The surface this nanobody covered was mostly beta strand, with a few loop residues at its borders, and it mixed aromatic side chains with acidic and basic ones. It belongs to a DUF5818 domain-containing protein from Sphingomonadaceae.

Target sequence: MTENKSALPSPCEAVGTLIFKDHCYALRSDDGAEMWLELDRVPTHLIDHAVRVEGALYSQKLICVDRIGPVN

Starting nanobody: QVQLVESGGGLVQAGGSLRLSCAASGFTVGLGLMAWYRQAPGKEREWVAAIYGGRGTTRYADSVKGRFTISRDNAKNTVYLQMNSLKPEDTAVYYCNVDLSPSSSGSDNYWGQGTQVTVSA

Computed backbone of the complex, before any changes:
Amino acid sequence: MTENKSALPSPCEAVGTLIFKDHCYALRSDDGAEMWLELDRVPTHLIDHAVRVEGALYSQKLICVDRIGPVN
Amino acid sequence: QVQLVESGGGLVQAGGSLRLSCAASGFTVGLGLMAWYRQAPGKEREWVAAIYGGRGTTRYADSVKGRFTISRDNAKNTVYLQMNSLKPEDTAVYYCNVDLSPSSSGSDNYWGQGTQVTVSA
Repeated sequence: MTENKSALPSPCEAVGTLIFKDHCYALRSDDGAEMWLELDRVPTHLIDHAVRVEGALYSQKLICVDRIGPVN
Repeated sequence: QVQLVESGGGLVQAGGSLRLSCAASGFTVGLGLMAWYRQAPGKEREWVAAIYGGRGTTRYADSVKGRFTISRDNAKNTVYLQMNSLKPEDTAVYYCNVDLSPSSSGSDNYWGQGTQVTVSA
């Protein structure tokens, strides 16, 4: 992932495991990289499962999530 | 260089209010996950509240829900903790924290020096 002029949020779609970490939620990719997930409603049945998220990427390390669901 | 400086602590009677501030430098508030933790004498550090950088979604520990409010002012690069209906069990050193990446290495996890809150009966 190349860092560039990232002061503005950008559209993002990502796949990974929904994890609960430090009392908050994050996405862990297969290579172990993690991003914070800002979720207004948390799909608790998907914690520790593969998910697809769509939303806005802030600072390359936080996704402000618009949609989240199982990868299936 | 990332720095967090807490202020606003003090002595207050039970039922009173205080507002804590966390002034940030070396990064922009809203690019990470910011949180307040507290540690009372003889106890482990306990998570209190968090605010996400995007929309500003907040989360709270059950023990403070309805009494404490985390907020931010991006123009001042500052995060706040408004503490109402304070109880003696809220007595602790309060620490500001930012986690710019949830990496397990902890290289983007930063803490302030803390501010003391003392709530007398």

All structures and outcomes here were computed rather than measured, so they may not reflect real binding. Numbering is sequential along each chain, with no antibody scheme applied. Substitutions are always in the binder, and the residues they touch are the target's. Each variant was built on the best design so far, called the working design, and compared with it.

The first variant combined L31S, Y52V and D99N. In CDR1, L31 had rested on the target's S59. In CDR2, Y52 had lain against C24, W36, L37, E38 and L62 and hydrogen bonded to the target's backbone. In CDR3, D99 had held W36 while sitting near the acidic D22. The predicted verdict on binding was favorable, and this became the working design. S31 only grazed the target and V52 kept just C24 and E38, while N99 still held W36. Removing a repulsion with D22 may have outweighed the lost packing, though no substitution was tested alone.

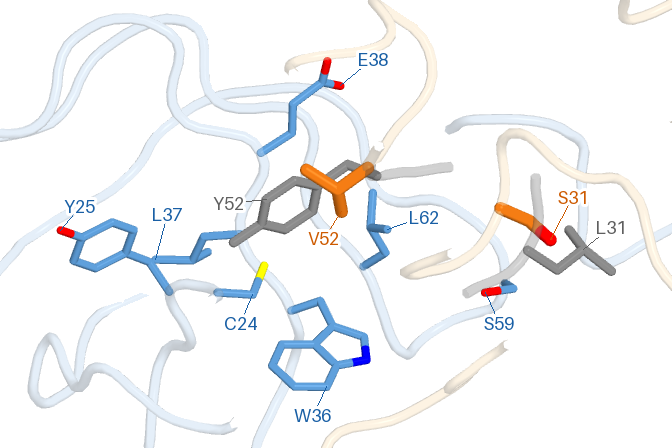
Y52V and L31S near the target's C24, W36, E38 and S59, with old side chains in gray, new ones in orange and target residues in blue. In every panel, a dashed line is a polar contact in that particular model; the text follows the consensus of the predictions, so the two can differ.

Next came S31G, G54L and R55K. S31 had skimmed S59 and L62, G54 had made a backbone hydrogen bond to E38, and R55 had formed salt bridges with D40 and D66. There was reason to expect binding neither stronger nor weaker, so the working design stayed. L54 gained packing on P9 and Y58, but K55 lost the D66 bridge and arginine's hydrogen bonds to the target's backbone. Gain and loss may have cancelled.

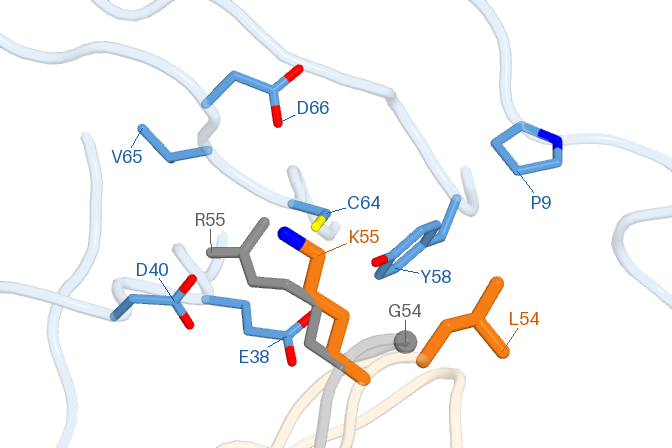
R55K and G54L with the target's P9, E38, D40, Y58 and D66.

T28L, L33I and G56N changed residues that had, respectively, touched A7, packed on C24 and W36, and bonded to E38 through the backbone. Introducing them lowered predicted binding. I33 and N56 kept the old contacts, but L28 found no steady partner, and the binder's R55 lost its D40 salt bridge and a hydrogen bond to E38. A disturbed CDR2 loop is one possible cause.

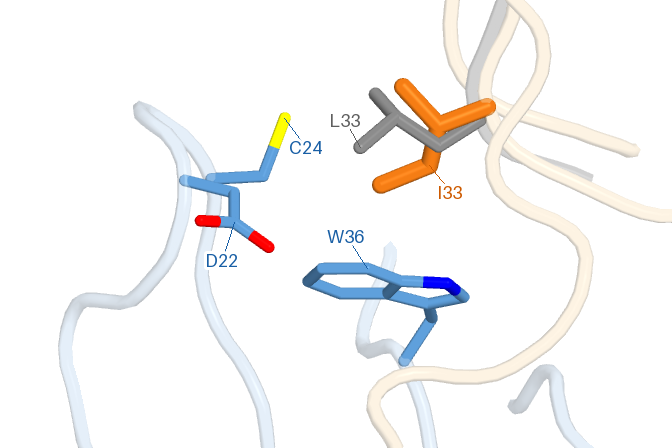
L33I beside the target's D22, C24 and W36.

R59L replaced a CDR2 arginine that had packed on F20 and hydrogen bonded to the backbone of H23. Against the working design, it was modelled to bind worse. Leucine touched only C24. This edge of the site probably suits arginine's long stem and hydrogen-bonding tip.

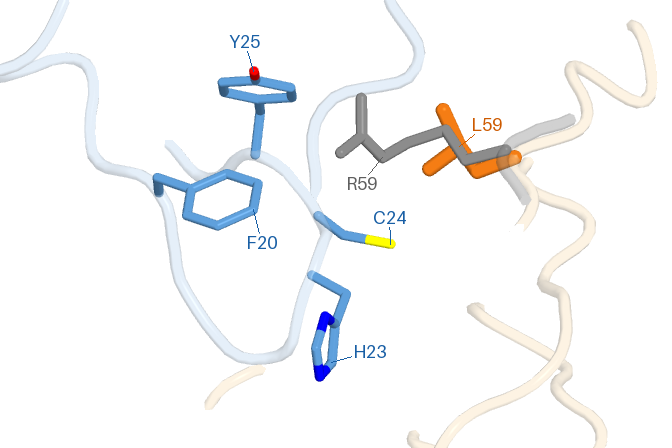
R59L with the target's F20, H23, C24 and Y25.

Another variant carried F27L, R55S and P102R. F27 had no steady contact, R55 had engaged E38, D40 and D66, and CDR3's P102 had nestled among K21, A26, E34, M35 and W36. The set appeared to hurt predicted binding badly. No reliable pose emerged, leaving no new contacts to read, but two well-connected side chains had been removed at once.

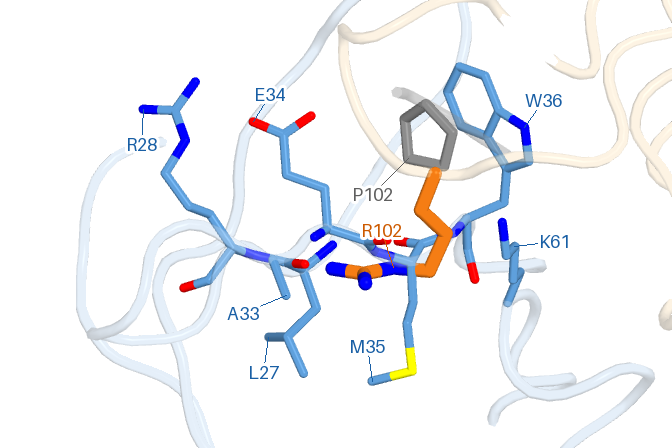
P102R laid onto the earlier design's pose, near the target's E34, M35, W36 and K61.

S31N, L33F and D108R altered a light contact near S59, the packing on C24 and W36, and a CDR3 salt bridge with K61. In the model, these changes did considerable harm. N31 reached Y58 and F33 still met C24 and W36, while R108 had no stable contact. Reversing the charge opposite a lysine is a plausible culprit, though the bulkier phenylalanine could have contributed.

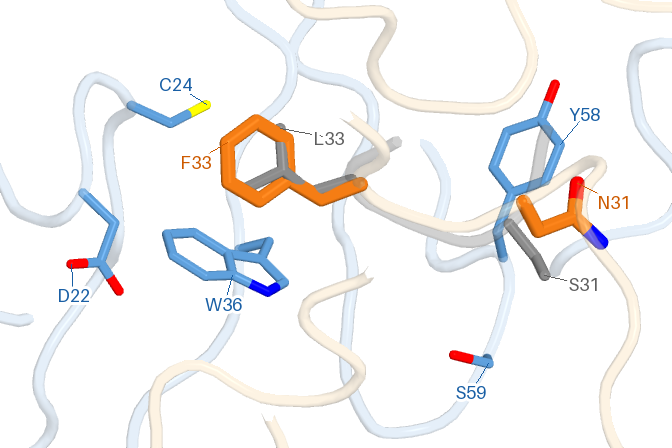
L33F and S31N with the target's C24, W36, Y58 and S59.

S31T, G53S and S101K followed. S31 and G53 had only brushed the target, the latter at E38 and L62, and S101 had packed on K61. The computed verdict was strongly unfavorable. T31 and S53 stayed marginal, K101 lost the K61 contact, and the binder's G54 lost its bond to E38. A lysine may have been unwelcome beside K61, and a side chain at 53 may have shifted CDR2.

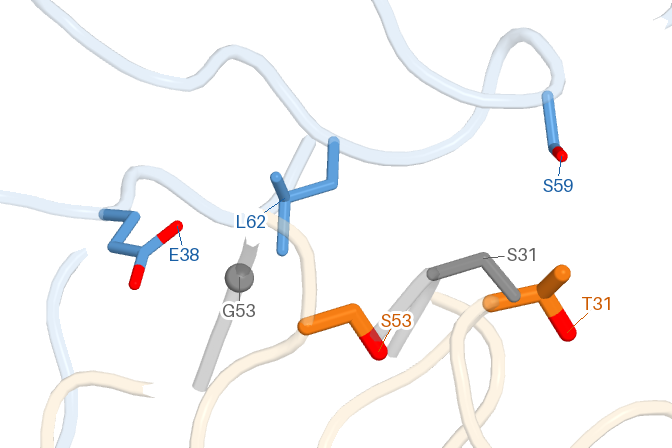
S31T and G53S near the target's E38, S59 and L62.

V52Y, P102S and D108L restored the original tyrosine where valine had touched C24 and E38, and replaced the proline against W36 and the aspartate paired with K61. There was reason to expect much weaker binding. Y52 recovered its broad contacts, but S102 held only E34, and both the binder's L108 and its S101 were left without a grip on K61. The CDR3 losses probably outweighed anything tyrosine returned.

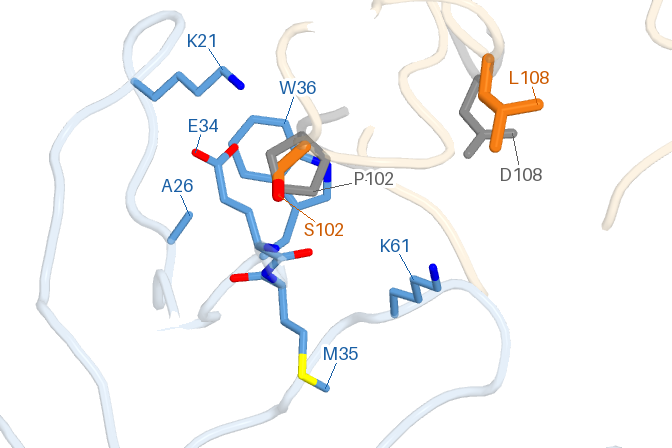
P102S and D108L with the target's K21, E34, W36 and K61.

P102G on its own removed the ring that had sat among K21, A26, E34, M35 and W36. It sharply lowered predicted binding. Glycine kept the backbone hydrogen bond to K21 and added one to E34, and the binder's S101 added one to W36, but the ring's packing vanished. The extra bonds apparently could not replace proline's snug fit, or perhaps its stiffening of the loop.

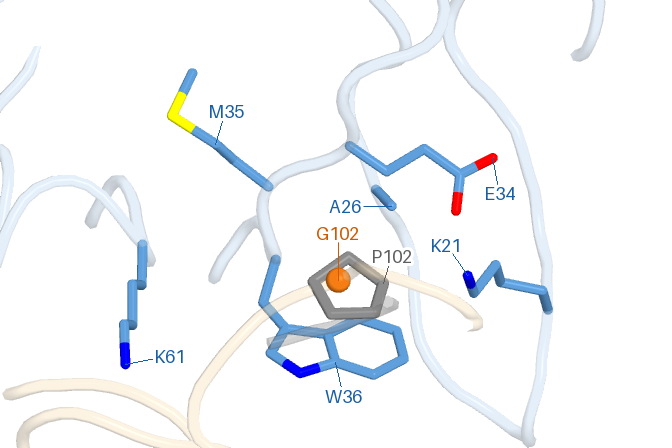
P102G among the target's K21, A26, E34, M35 and W36.

T28N, R59L and D108R were tried where the old residues had touched A7, held F20 and H23, and paired with K61. Compared with the working design, the variant was predicted to bind far worse. N28 and L59 made only glancing contacts, and R108 sat near the like charge of K61. That repulsion may have added to the cost already seen for R59L alone.

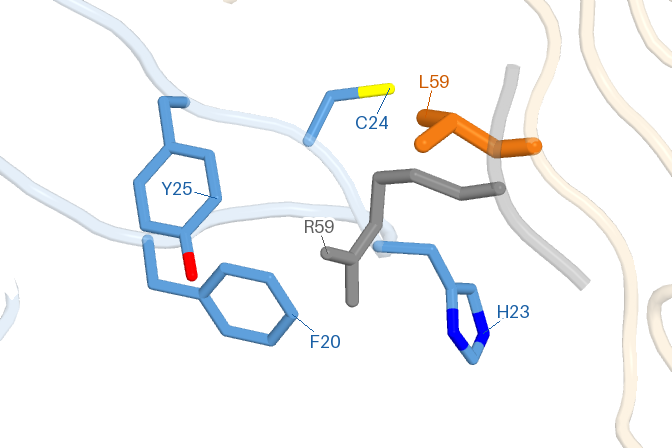
R59L beside the target's F20, H23 and C24.

G32Y, G56L and P102S replaced a glycine skimming L62, a glycine bonded to E38, and the proline against W36. They appeared very damaging to modelled binding, and the binder could not be placed with confidence. Losing the proline may have been enough, though bulky replacements for two glycines could also have strained the loops.

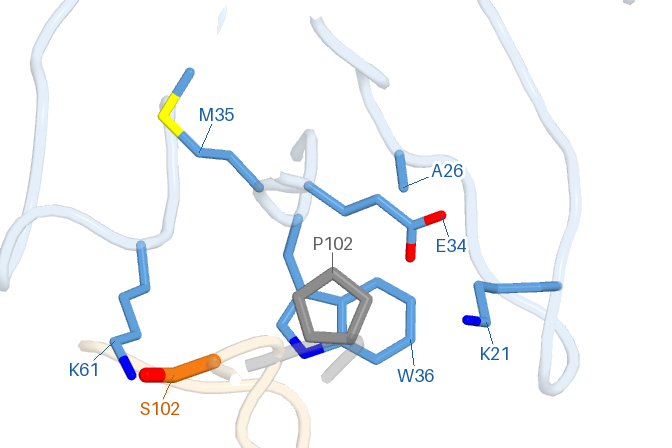
P102S laid onto the earlier design's pose, with the target's K21, E34, M35 and W36.

S101T added a methyl group to the serine resting on K61. The change seemed to hurt in the prediction. Threonine still packed on K61, so the contacts offer no explanation, although branching close to the backbone may fit this loop poorly.

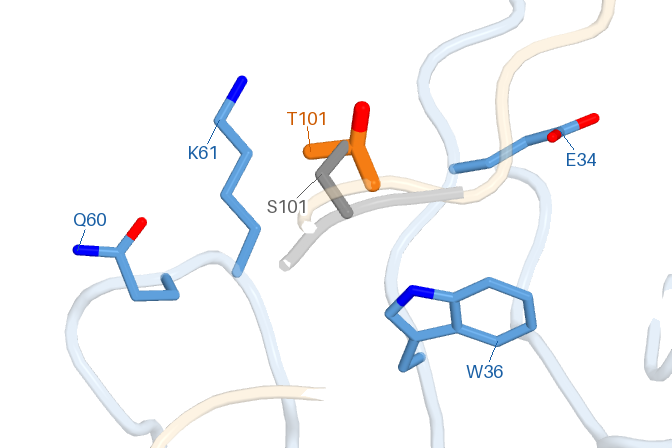
S101T near the target's E34, W36 and K61.

G54R, R55N and P102I changed two CDR2 residues bonded to E38, along with the proline beside M35 and W36. The predicted verdict was heavily unfavorable. No trustworthy pose was found, so blame cannot be divided, but the binder had again given up both R55 and P102.

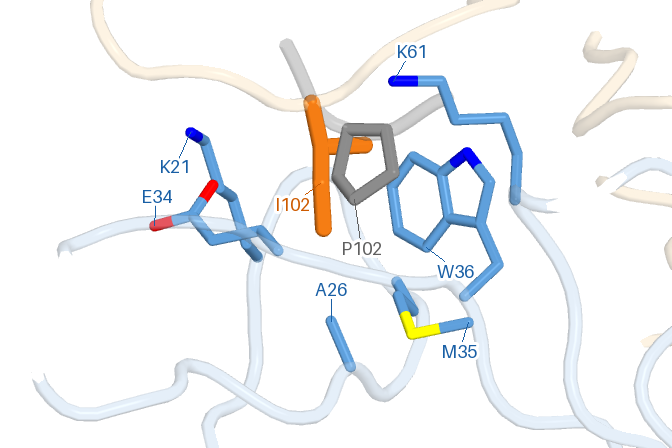
P102I with the target's K21, E34, M35 and W36.

G54M put a side chain on the glycine whose backbone had bonded to E38. There was reason to expect stronger binding, and the variant became the working design. Methionine kept that bond and packed on Y58 and C64, probably covering a hydrophobic patch that glycine had left bare. Leucine had also reached Y58, but its accompanying substitutions may have masked any benefit.

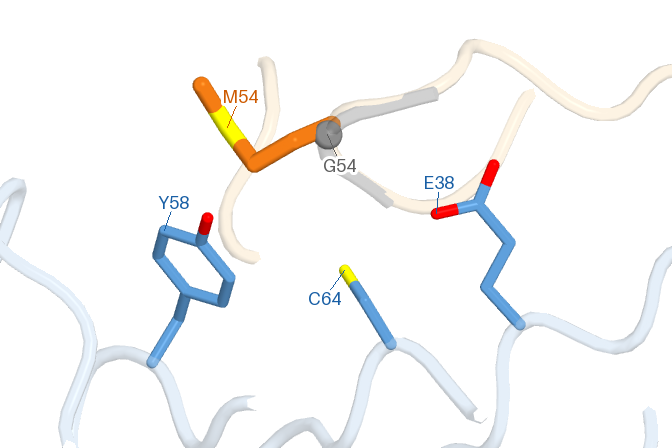
G54M with the target's E38, Y58 and C64.

L33P, L100F and S101N came next. L33 had packed on C24 and W36, L100 had grazed W36 and K61, and S101 had leaned on K61. Introducing them raised predicted binding, and all were carried into the working design. The new residues kept the same partners, and the differences appeared elsewhere in the binder. S31 bonded to S59, M54 reached P9 and R55 formed a salt bridge with E38, while V52 let go of C24 and P102 stopped packing on K21. The loops may have settled into a better fit, but no single substitution can take the credit.

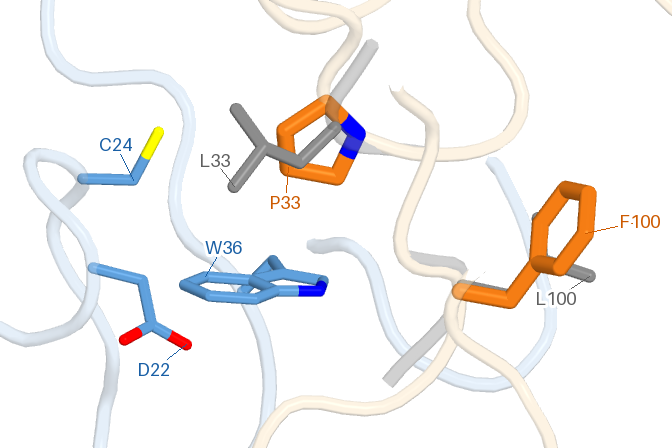
L33P and L100F near the target's D22, C24 and W36.

S31I, G56A and N101D changed residues with backbone bonds to S59 and E38, plus the asparagine on K61. Against the updated working design, the variant was modelled to bind worse. I31 added packing on S59 and D101 gained a salt bridge with K61, yet the binder's M54 lost P9 and its R55 lost the E38 bridge. As with G56N, replacing this glycine coincided with a looser R55, hinting that the turn needs glycine.

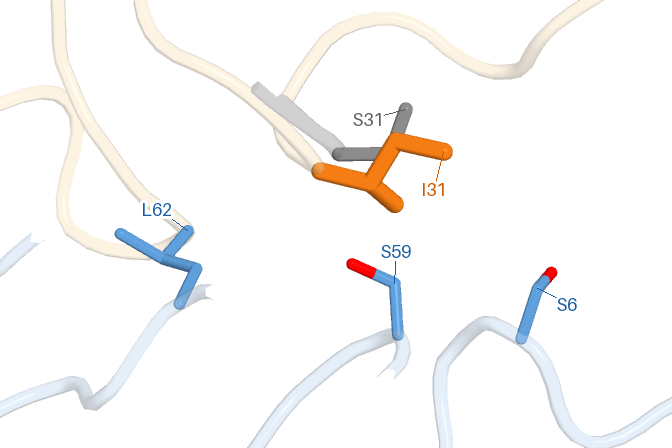
S31I with the target's S6, S59 and L62.

S31A, P102N and S103Q replaced the serine bonded to S59, the proline on A26, E34, M35 and W36, and a serine brushing K21, G32 and E34. The set appeared to hurt predicted binding. A31 kept its backbone bond, Q103 stayed peripheral and the binder's N99 gained a hydrogen bond to D22, but N102 had no lasting contact. The missing proline was the likeliest cause.

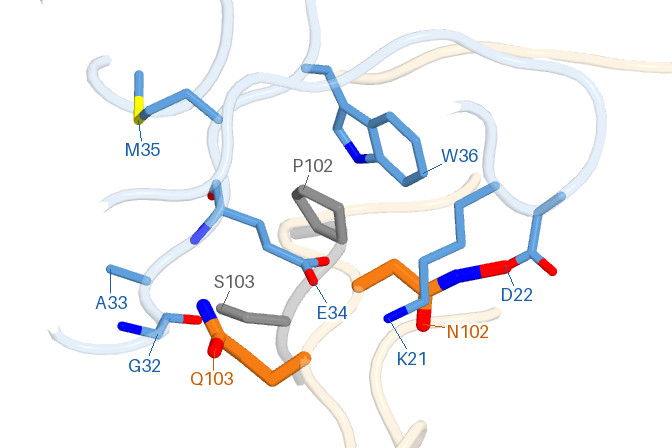
P102N and S103Q near the target's K21, E34, M35 and W36.

F100N swapped out a phenylalanine that had only lightly touched W36 and K61. In the model, the change hurt. Asparagine touched them just as lightly, but the binder's P102 lost its packing on A26. A hydrophobic residue at 100 may therefore help by supporting the shape of CDR3.

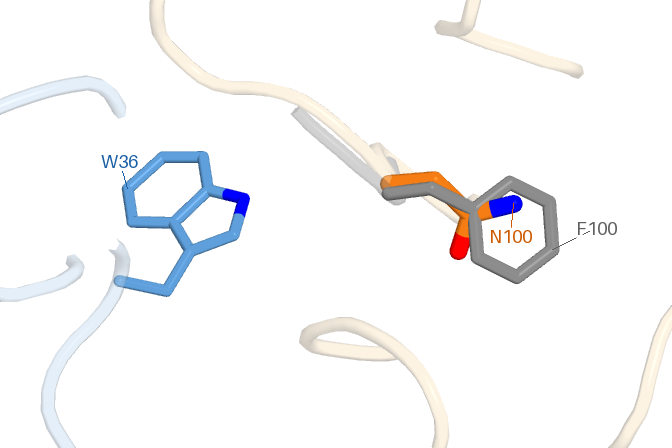
F100N beside the target's W36.

G53P, T57V and P102I changed a glycine skimming E38, Y58, L62 and C64, a threonine hydrogen bonded to E38 and D40, and the proline on W36. The computed verdict was strongly unfavorable, with no dependable pose. Valine lacks threonine's hydroxyl and proline restricts a backbone that glycine leaves free, so either could have compounded the loss of P102.

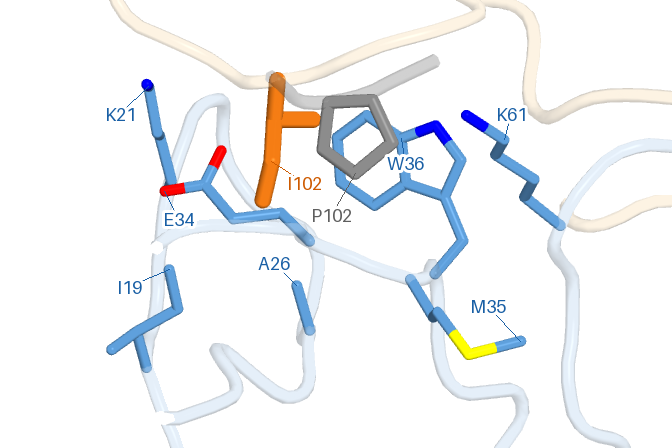
P102I with the target's K21, A26, E34, M35 and W36.

The best design overall carried L31S, L33P, Y52V, G54M, D99N, L100F and S101N. It was predicted to bind far better than the starting nanobody, with a confidently modelled interface.

Final nanobody: QVQLVESGGGLVQAGGSLRLSCAASGFTVGSGPMAWYRQAPGKEREWVAAIVGMRGTTRYADSVKGRFTISRDNAKNTVYLQMNSLKPEDTAVYYCNVNFNPSSSGSDNYWGQGTQVTVSA

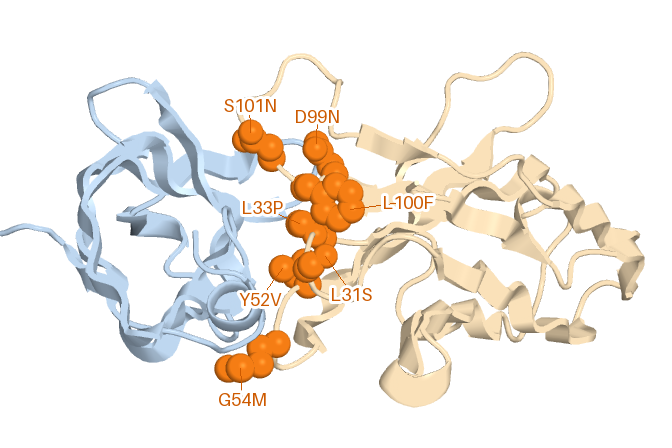
The whole final complex, with the target in pale blue, the binder in pale orange and side chains that differ from the start as orange spheres.

The predictions favor a binder that grips two parts of this target. Around the target's E38, binder positions 54 to 57 supply backbone hydrogen bonds, with arginine at 55 and threonine at 57 meeting the acidic side chains, and methionine at 54 covering P9, Y58 and C64. Around the target's W36, the clearest preference is for proline at binder position 102, accompanied by proline at 33, a neutral asparagine at 99 and a hydrophobic residue at 100. At the edges, the predictions favor keeping the binder's R59 against the target's F20 and H23, and its N101 and D108 near the target's K61.

They argue against replacing the binder's P102 or R59 and against threonine at 101. Less firmly, since the evidence came from combined substitutions, they discourage short side chains at 55, side chains on the glycines at 53 and 56, positive charge beside the target's K61 and negative charge beside its D22. Extra contacts did not make up for disturbing either grip.